Scientist: What surface of the target does the binder cover?

Colleague: A mostly helical face, with a few loops, where charged and nonpolar side chains mix. The target is a Bacillota nucleotidyl transferase of the AbiEii/AbiGii toxin family, possibly one domain of it. Every structure here, and every gain, loss or tie, is a computational estimate rather than a measurement.

Scientist: The target sequence is MPSHVTTITSFAAEKYPNIFSQKETAVLTIDVERTFWEKLTILHKIANFPEGKTLPARYARHLYDVYNLGNSWVKESAFDRKELLEKDVAFKQKFYYAKGAHYETATLSSIELLPREDVLSALQEDYQAMRNMIYGNIPEFEEILEFLEKLQEEIHGLE

The starting nanobody, numbered sequentially rather than by an antibody scheme, is EVQLVESGGGLVQPGGSLRLSCTASGMIKSDDDMGWYRQAPGNQRELAATIENGIFTSYADSVKGRFTISRDKNTVYLQMNSLKPEDTAVYYCHLEAEDPGGGFKNYWGQGTQVTVSS

Folding the sequences together gives this model.
């Protein structure tokens, strides 16, 4: 990557808009492919969530985030960098090990994005509570689940 | 622990401009959500503008085209142009940050008063 892309702040871009605006925008979006793949490993953790454990507050936010990222330009950009999944998994296994996250099965061919049926009610309630914090047209929870099923099939086809 | 420090509020004439800023102290991720809510006297707190995942901006219809949200690392800004008396409110910085367990926590600033008056 060109080195001039990595060090410019939005404050400097406001002061010199003709020199920095496009580069600063590119720098601000460079990590979104990593965010996409990281979010998928979180969905994988949710899909394998231990029975009897309570989901953390606002966990439905992760499903919503993947819906938005996957319905944006970010999906195709992330698919061009599919190696990032393995890198994120390796990083988390080395520095943030969590046996319940099932990182050993978080591969392109085996990743699970859909929550198990036994947690869907809790996730739907969590999602409804968060909708008060979102402005505009908000997808129905079922619409998110349908998208995640299609996305999972798409990712399994990338190997 | 995360704390939010706001600045930039004040008194301004209709048609004027203000720029709010809010800096999060502590560790936050570049893809955590930041935004601005506002509350006029007698009203409920409402969303004015947000940046989700560091890239998706959203605006209340009442401020579209006049307000611009932007973010640089731990600092979020709200540029408010063409201010109207109806924009008079306390403006609250908001952060929704992922915690180590994978859930999210909401943080709020103390609020900064914006008054648009002749």
């Amino acid at each position: 990557m060109p080195s001039h892309v990595t060090t410019i702040t939005s404050f400097a871009a406001e002061k010199y808009p003709n020199i920095f605006s496009q580069k600063e925008t590119a720098v601000l979006t460079i990590d979104v492919e990593r965010t996409f793949w990281e979010k998928l490993t979180i969905l994988h953790k949710i899909a394998n969530f231990p029975e009897g454990k309570t989901l953390p507050a606002r966990y439905a936010r992760h499903l919503y985030d993947v819906y938005n990222l996957g319905n944006s330009w970010v999906k195709e950009s992330a698919f061009d960098r599919k190696e990032l999944l393995e890198k994120d998994v390796a990083f988390k296994q080395k520095f943030y090990y969590a046996k319940g996250a099932h990182y050993e099965t978080a591969t392109l061919s085996s990743i699970e994005l859909l929550p198990r049926e036994d947690v869907l009610s809790a996730l739907q309630e969590d999602y409804q509570a968060m909708r008060n914090m979102i402005y505009g047209n908000i997808p129905e929870f079922e619409e998110i689940l349908e998208f995640l099923e299609k996305l999972q099939e798409e990712i399994h086809g990338l190997e | 622990e995360v704390q939010l420090v706001e600045s930039g509020g004040g008194l301004v004439q209709p048609g004027g401009s203000l720029r709010l800023s809010c800096t999060a102290s502590g560790m936050i991720k570049s893809d955590d959500d930041m935004g601005w809510y506002r509350q006029a006297p007698g009203n409920q707190r409402e969303l004015a503008a947000t940046i989700e995942n560091g890239i998706f901006t959203s605006y209340a219809d009442s401020v579209k085209g006049r307000f611009t949200i932007s973010r640089d690392k731990n600092t979020v800004y709200l540029q408010m142009n063409s201010l109207k008396p109806e924009d008079t409110a306390v403006y609250y910085c908001h952060l929704e940050a992922e915690d180590p367990g994978g859930g999210f926590k909401n943080y709020w600033g103390q609020g900064t008063q914006v008054t648009v008056s002749s």

In CDR1, the binder's Asp33 forms a salt bridge with the target's Arg61. Is D33E a predicted improvement?

Colleague: No, it's about on par. In a different pose, the longer glutamate pairs with the target's Arg58 as well as Arg61. Either acid seems to suit this positive patch, and the starting design remains the incumbent.

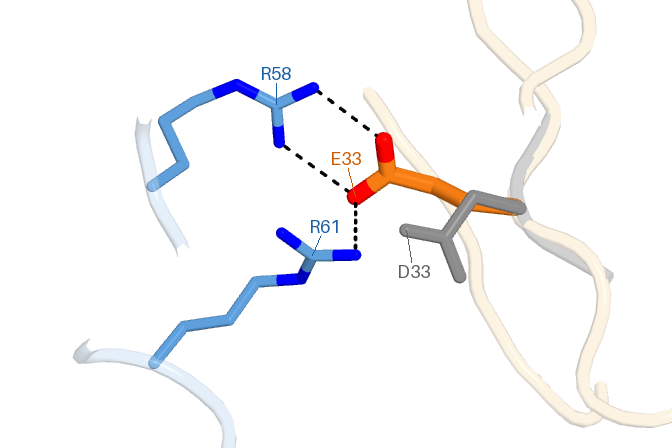
D33E by the target's Arg58 and Arg61, with the old binder laid onto the new pose (old side chain gray, new orange, target blue). Here and below, any dashes link polar atoms that lie close in one sampled model; some don't hold up in repeat predictions, and the text doesn't count them.

Scientist: Glu98, in the binder's CDR3, rests against the target's His62. Would E98W help or hurt?

Colleague: It's predicted to hurt, and no reliable pose emerges. A bulky, uncharged ring may fit poorly among these polar residues, though no contacts confirm that.

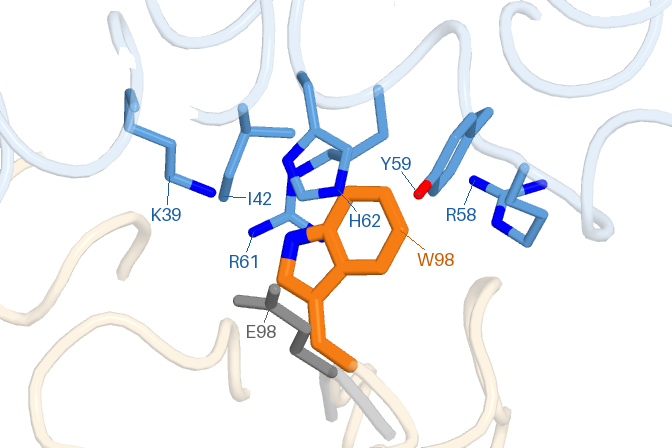
E98W laid onto the earlier pose, near the target's Lys39, Arg61 and His62.

Scientist: The binder's Asn106, also in CDR3, just brushes the target's Arg58 and Met133. Does N106W weaken the interaction?

Colleague: No, predicted binding is essentially unaffected, so Asn106 stays. Tryptophan lies against both, but the pose shifts: the binder's His94 and Trp108 leave Met133, and its Glu96 loses Arg58. The gains and losses probably cancel.

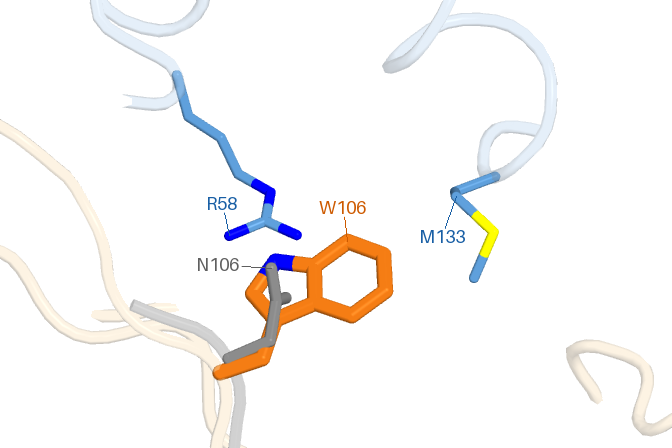
N106W beside the target's Arg58 and Met133.

Scientist: Back to the binder's Glu98, against the target's His62. Would E98D make a stronger or weaker candidate?

Colleague: Much stronger, by prediction, and it becomes the incumbent. Aspartate forms a salt bridge with the target's Lys39, despite like-charged Asp65 nearby. The pose shifts, and the binder's Gly26 and Ile28 make backbone hydrogen bonds to the target's Ala26. Meanwhile, the binder's Lys29, Asn53 and His94 lose their contacts with Glu38, Asp65 and Met133, respectively. A short acid seems to fit better than a long acid or a ring, though the rearrangement may contribute.

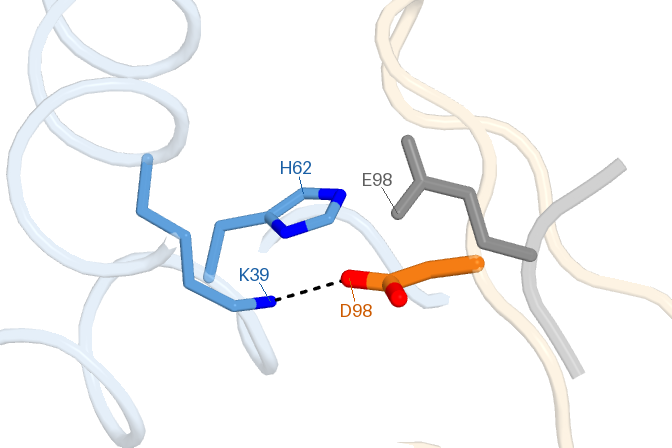
E98D near the target's Lys39 and His62, with the old binder laid onto the new pose.

Scientist: Lys29, in the binder's CDR1, now leans on the target's Leu28 and Ile30. Does K29F improve on the incumbent?

Colleague: No, it's a large predicted step backward, with no dependable pose. Those nonpolar neighbors might accommodate lysine's flexible chain more easily than a rigid ring.

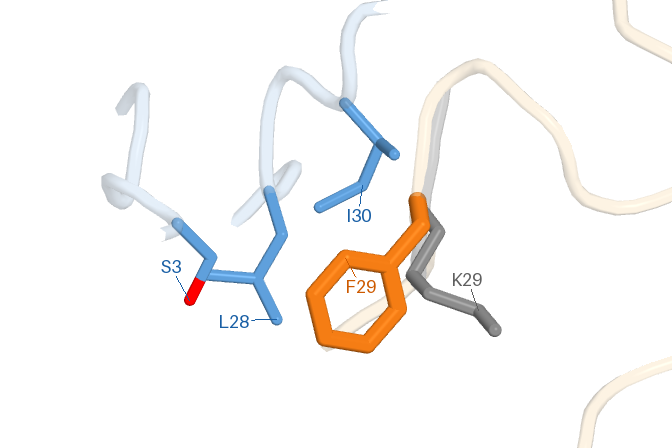
K29F laid onto the earlier pose, near the target's Ser3, Leu28 and Ile30.

Scientist: The backbone of the binder's Gly102, in CDR3, hydrogen-bonds to the target's His62. Would G102S help or hurt?

Colleague: Hurt badly, the prediction says, and the binder's placement becomes uncertain. Glycine allows tight approaches and backbone angles that other residues resist, and this loop may need that.

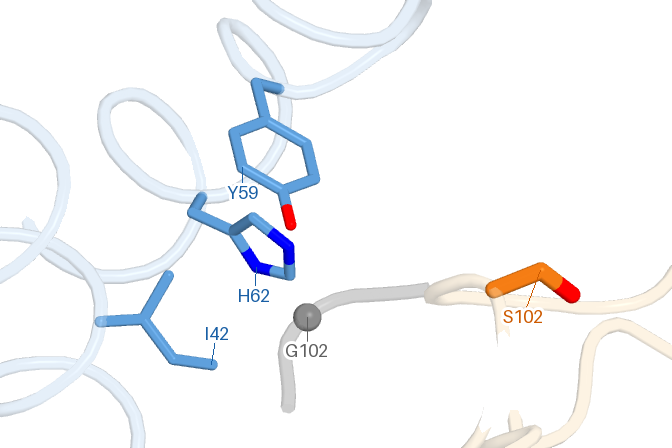
G102S laid onto the earlier pose, near the target's Ile42, Tyr59 and His62.

Scientist: In CDR2, the binder's Ser58 grazes the target's Tyr135. Does S58L weaken the interaction?

Colleague: Yes, predicted binding weakens sharply, and no convincing pose appears. So light a contact doesn't explain that; perhaps leucine lacks room.

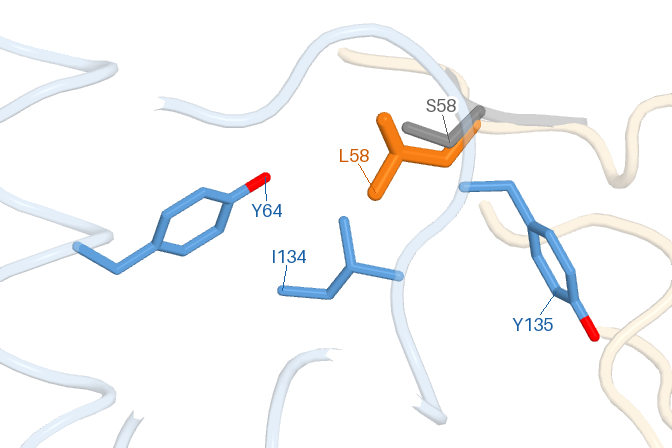
S58L laid onto the earlier pose, near the target's Tyr64, Ile134 and Tyr135.

Scientist: The binder's Asn53, also in CDR2, now only skims the target's Val32, Lys39 and Asp65. Is N53L a stronger or weaker candidate?

Colleague: Far stronger, as modelled, so it joins E98D in the incumbent. Leucine nestles against the target's Asp65 and Leu69, and the binder's Ile55 gains contact with Val32. A medium-sized nonpolar side chain probably fills space that asparagine leaves loose.

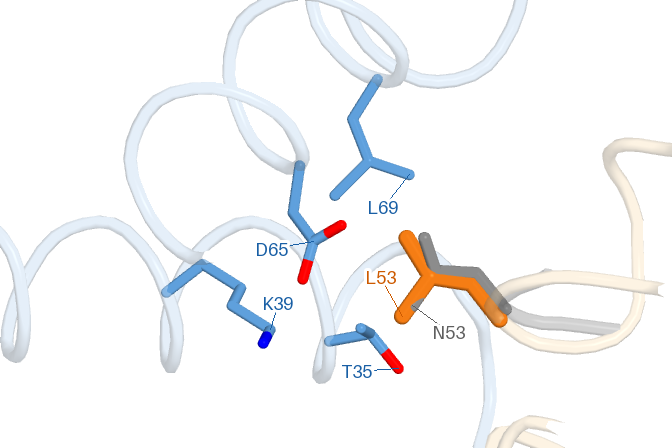
N53L among the target's Thr35, Lys39, Asp65 and Leu69.

Scientist: Tyr59, in the binder's CDR2, has only faint contact with the target's Tyr135 and Gly136. Is Y59F an improvement?

Colleague: No, it's predicted to be a step backward. Phenylalanine still grazes Tyr135, but the binder's Ile55 loses the target's Val32. The contacts don't reveal why removing the hydroxyl matters.

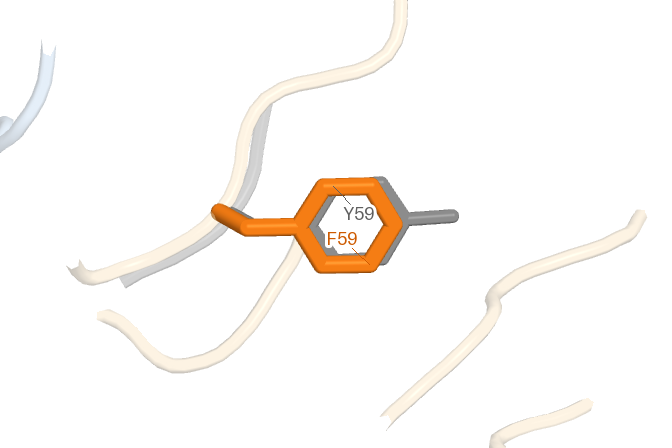
Y59F, with no target residue close enough to be drawn.

Scientist: The binder's Leu53 sits against the target's Asp65 and Leu69. Would L53F help or hurt?

Colleague: It's expected to hurt a great deal. Yet phenylalanine keeps both contacts and adds Thr35, while the binder's Ser30 bonds to the target's Leu28 backbone and its Ile55 reaches Trp73. Those gains don't explain the loss. The ring may be too large or rigid for a space that suits leucine.

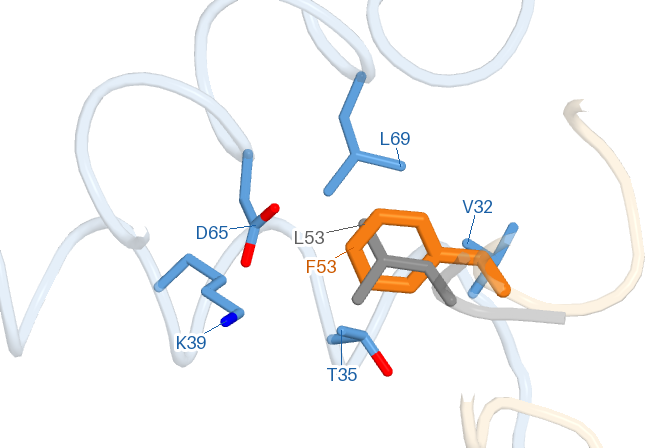
L53F among the target's Val32, Thr35, Lys39, Asp65 and Leu69.

Scientist: Glu96, in the binder's CDR3, forms salt bridges with the target's Arg58 and Arg61. Does E96F weaken the interaction?

Colleague: Yes, greatly, in the prediction. The ring lies against both arginines but cannot balance their charge, which is the likely cost. The binder's Pro100 also loses the target's Phe91.

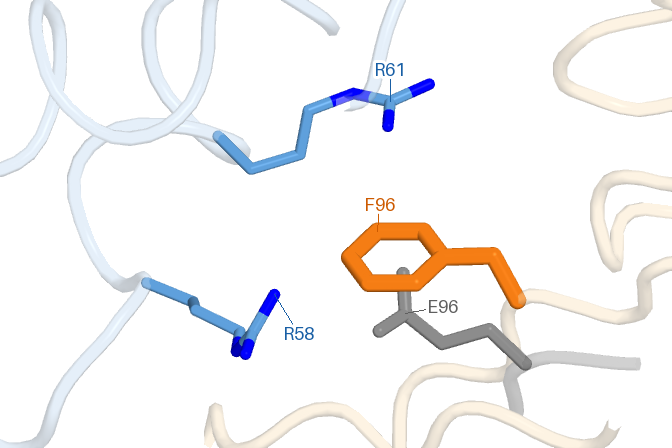
E96F beside the target's Arg58 and Arg61.

Scientist: Take the binder's Gly102 again, with its backbone bond to the target's His62. Is G102I stronger or weaker?

Colleague: Weaker, the prediction suggests. Isoleucine makes no stable target contact, the binder's Pro100 loses Phe91 and its bond to Lys92, and Gly101 loses its bond to Lys45. Serine is smaller yet fares worse, so glycine's backbone freedom may matter more than size alone.

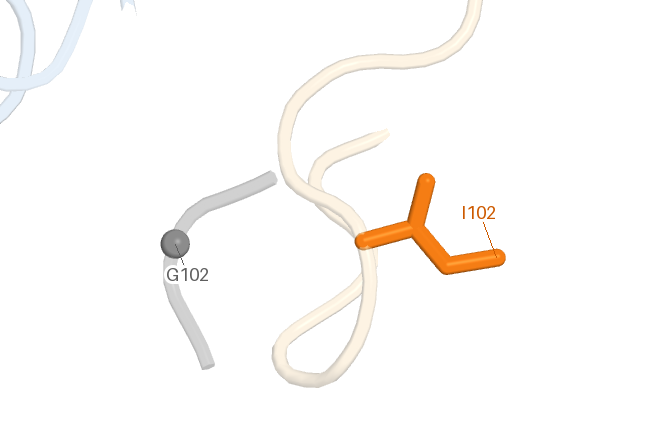
G102I with the old binder laid onto the new pose, and no target residue close enough to be drawn.

Scientist: The binder's Asp31, in CDR1, touches the target's Ile30 and hydrogen-bonds to Thr35. Does D31T beat the incumbent?

Colleague: Yes, it's a predicted improvement, and it's carried forward. Threonine keeps the bond and fits against the target's Asp31, Val32 and Thr35. As the pose shifts, the binder's Ser30 bonds to the target's Asp31 and its Ile55 meets Leu28, while its Ile28 loses contacts from Ala26 to Leu28. A small, neutral hydrogen-bonding residue probably suits this acidic neighborhood.

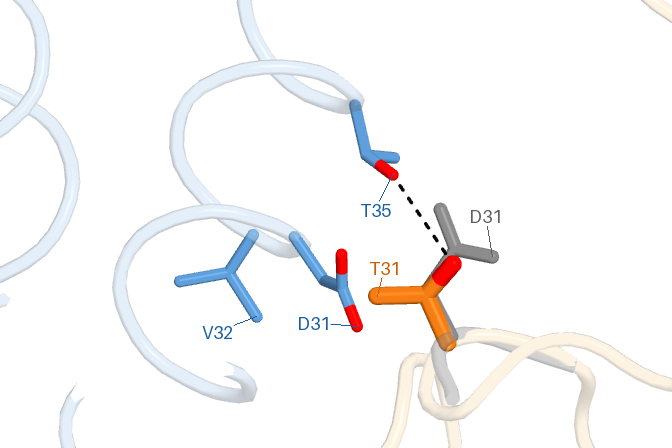
D31T by the target's Asp31, Val32 and Thr35, with the old binder laid onto the new pose.

Scientist: Phe56, in the binder's CDR2, lies across the target's Asn68, Leu69 and Ser72. Would F56Y help or hurt?

Colleague: Hurt, as computed. Tyrosine stays against Asn68 and hydrogen-bonds to its backbone, but gives up Leu69 and Ser72. That bond apparently doesn't repay the lost packing.

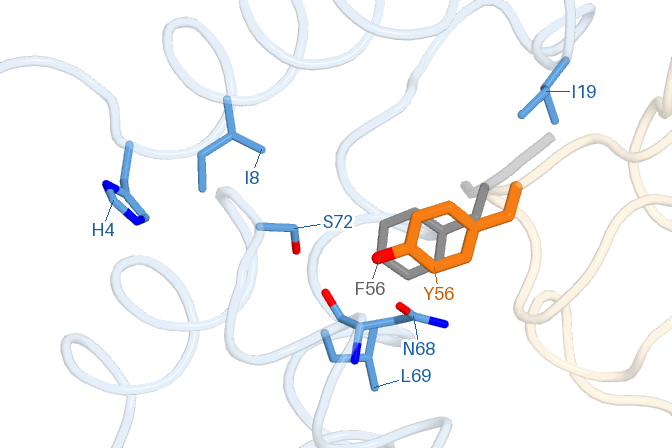
F56Y near the target's Asn68, Leu69 and Ser72.

Scientist: The binder's Thr31 contacts the target's Asp31 and Val32 and bonds to Thr35. Does T31Y weaken the interaction?

Colleague: Yes, the predicted loss is large. Tyrosine still touches Thr35 but bonds to Glu38 instead. The pose shifts, and the binder's Pro100 loses the target's Phe91 and Lys92. The ring seems too big to preserve the fit.

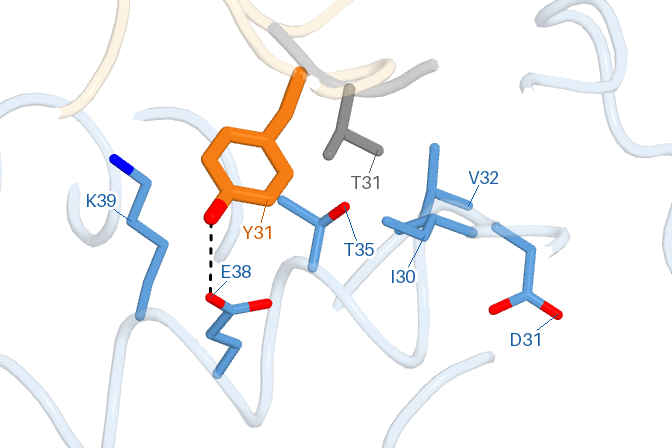
T31Y near the target's Val32, Thr35 and Glu38.

Scientist: Which design comes out best overall?

Colleague: The one with the mutations E98D, N53L and D31T. It's predicted to bind far better than the start, with a confidently modelled interface. Its sequence is EVQLVESGGGLVQPGGSLRLSCTASGMIKSTDDMGWYRQAPGNQRELAATIELGIFTSYADSVKGRFTISRDKNTVYLQMNSLKPEDTAVYYCHLEADDPGGGFKNYWGQGTQVTVSS

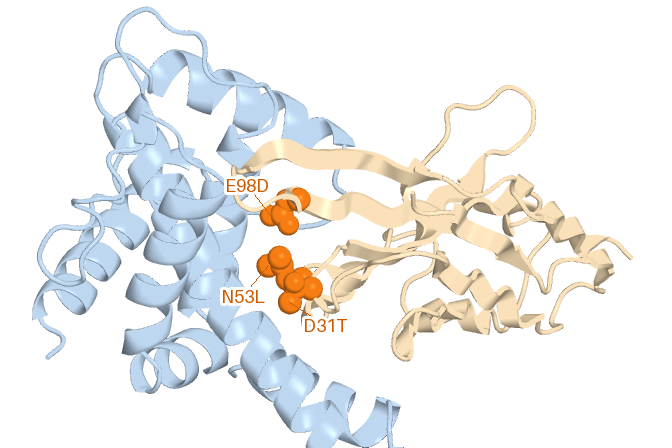
The final complex, target pale blue and binder pale orange, with side chains changed from the start as orange spheres.

Scientist: So what does this target want from a binder?

Colleague: The predictions favor acids facing its positive residues: the binder's Glu96 at Arg58 and Arg61, either acid at position 33, and the short Asp98 at Lys39. They favor a small, neutral Thr31 bonding to the target's Thr35, and nonpolar packing from the binder's Leu53, Ile55 and Phe56 across the target's Leu28, Val32 and Leu69. In CDR3, Pro100, Gly101 and Phe104 add contacts, and position 102 appears to need glycine to sit at the target's His62.

They argue against aromatic rings at binder positions 29, 31, 53, 96 and 98, leucine at 58, and swapping phenylalanine and tyrosine at 56 or 59. Extra contacts alone don't ensure better predicted binding; size, charge and backbone shape have to suit the site.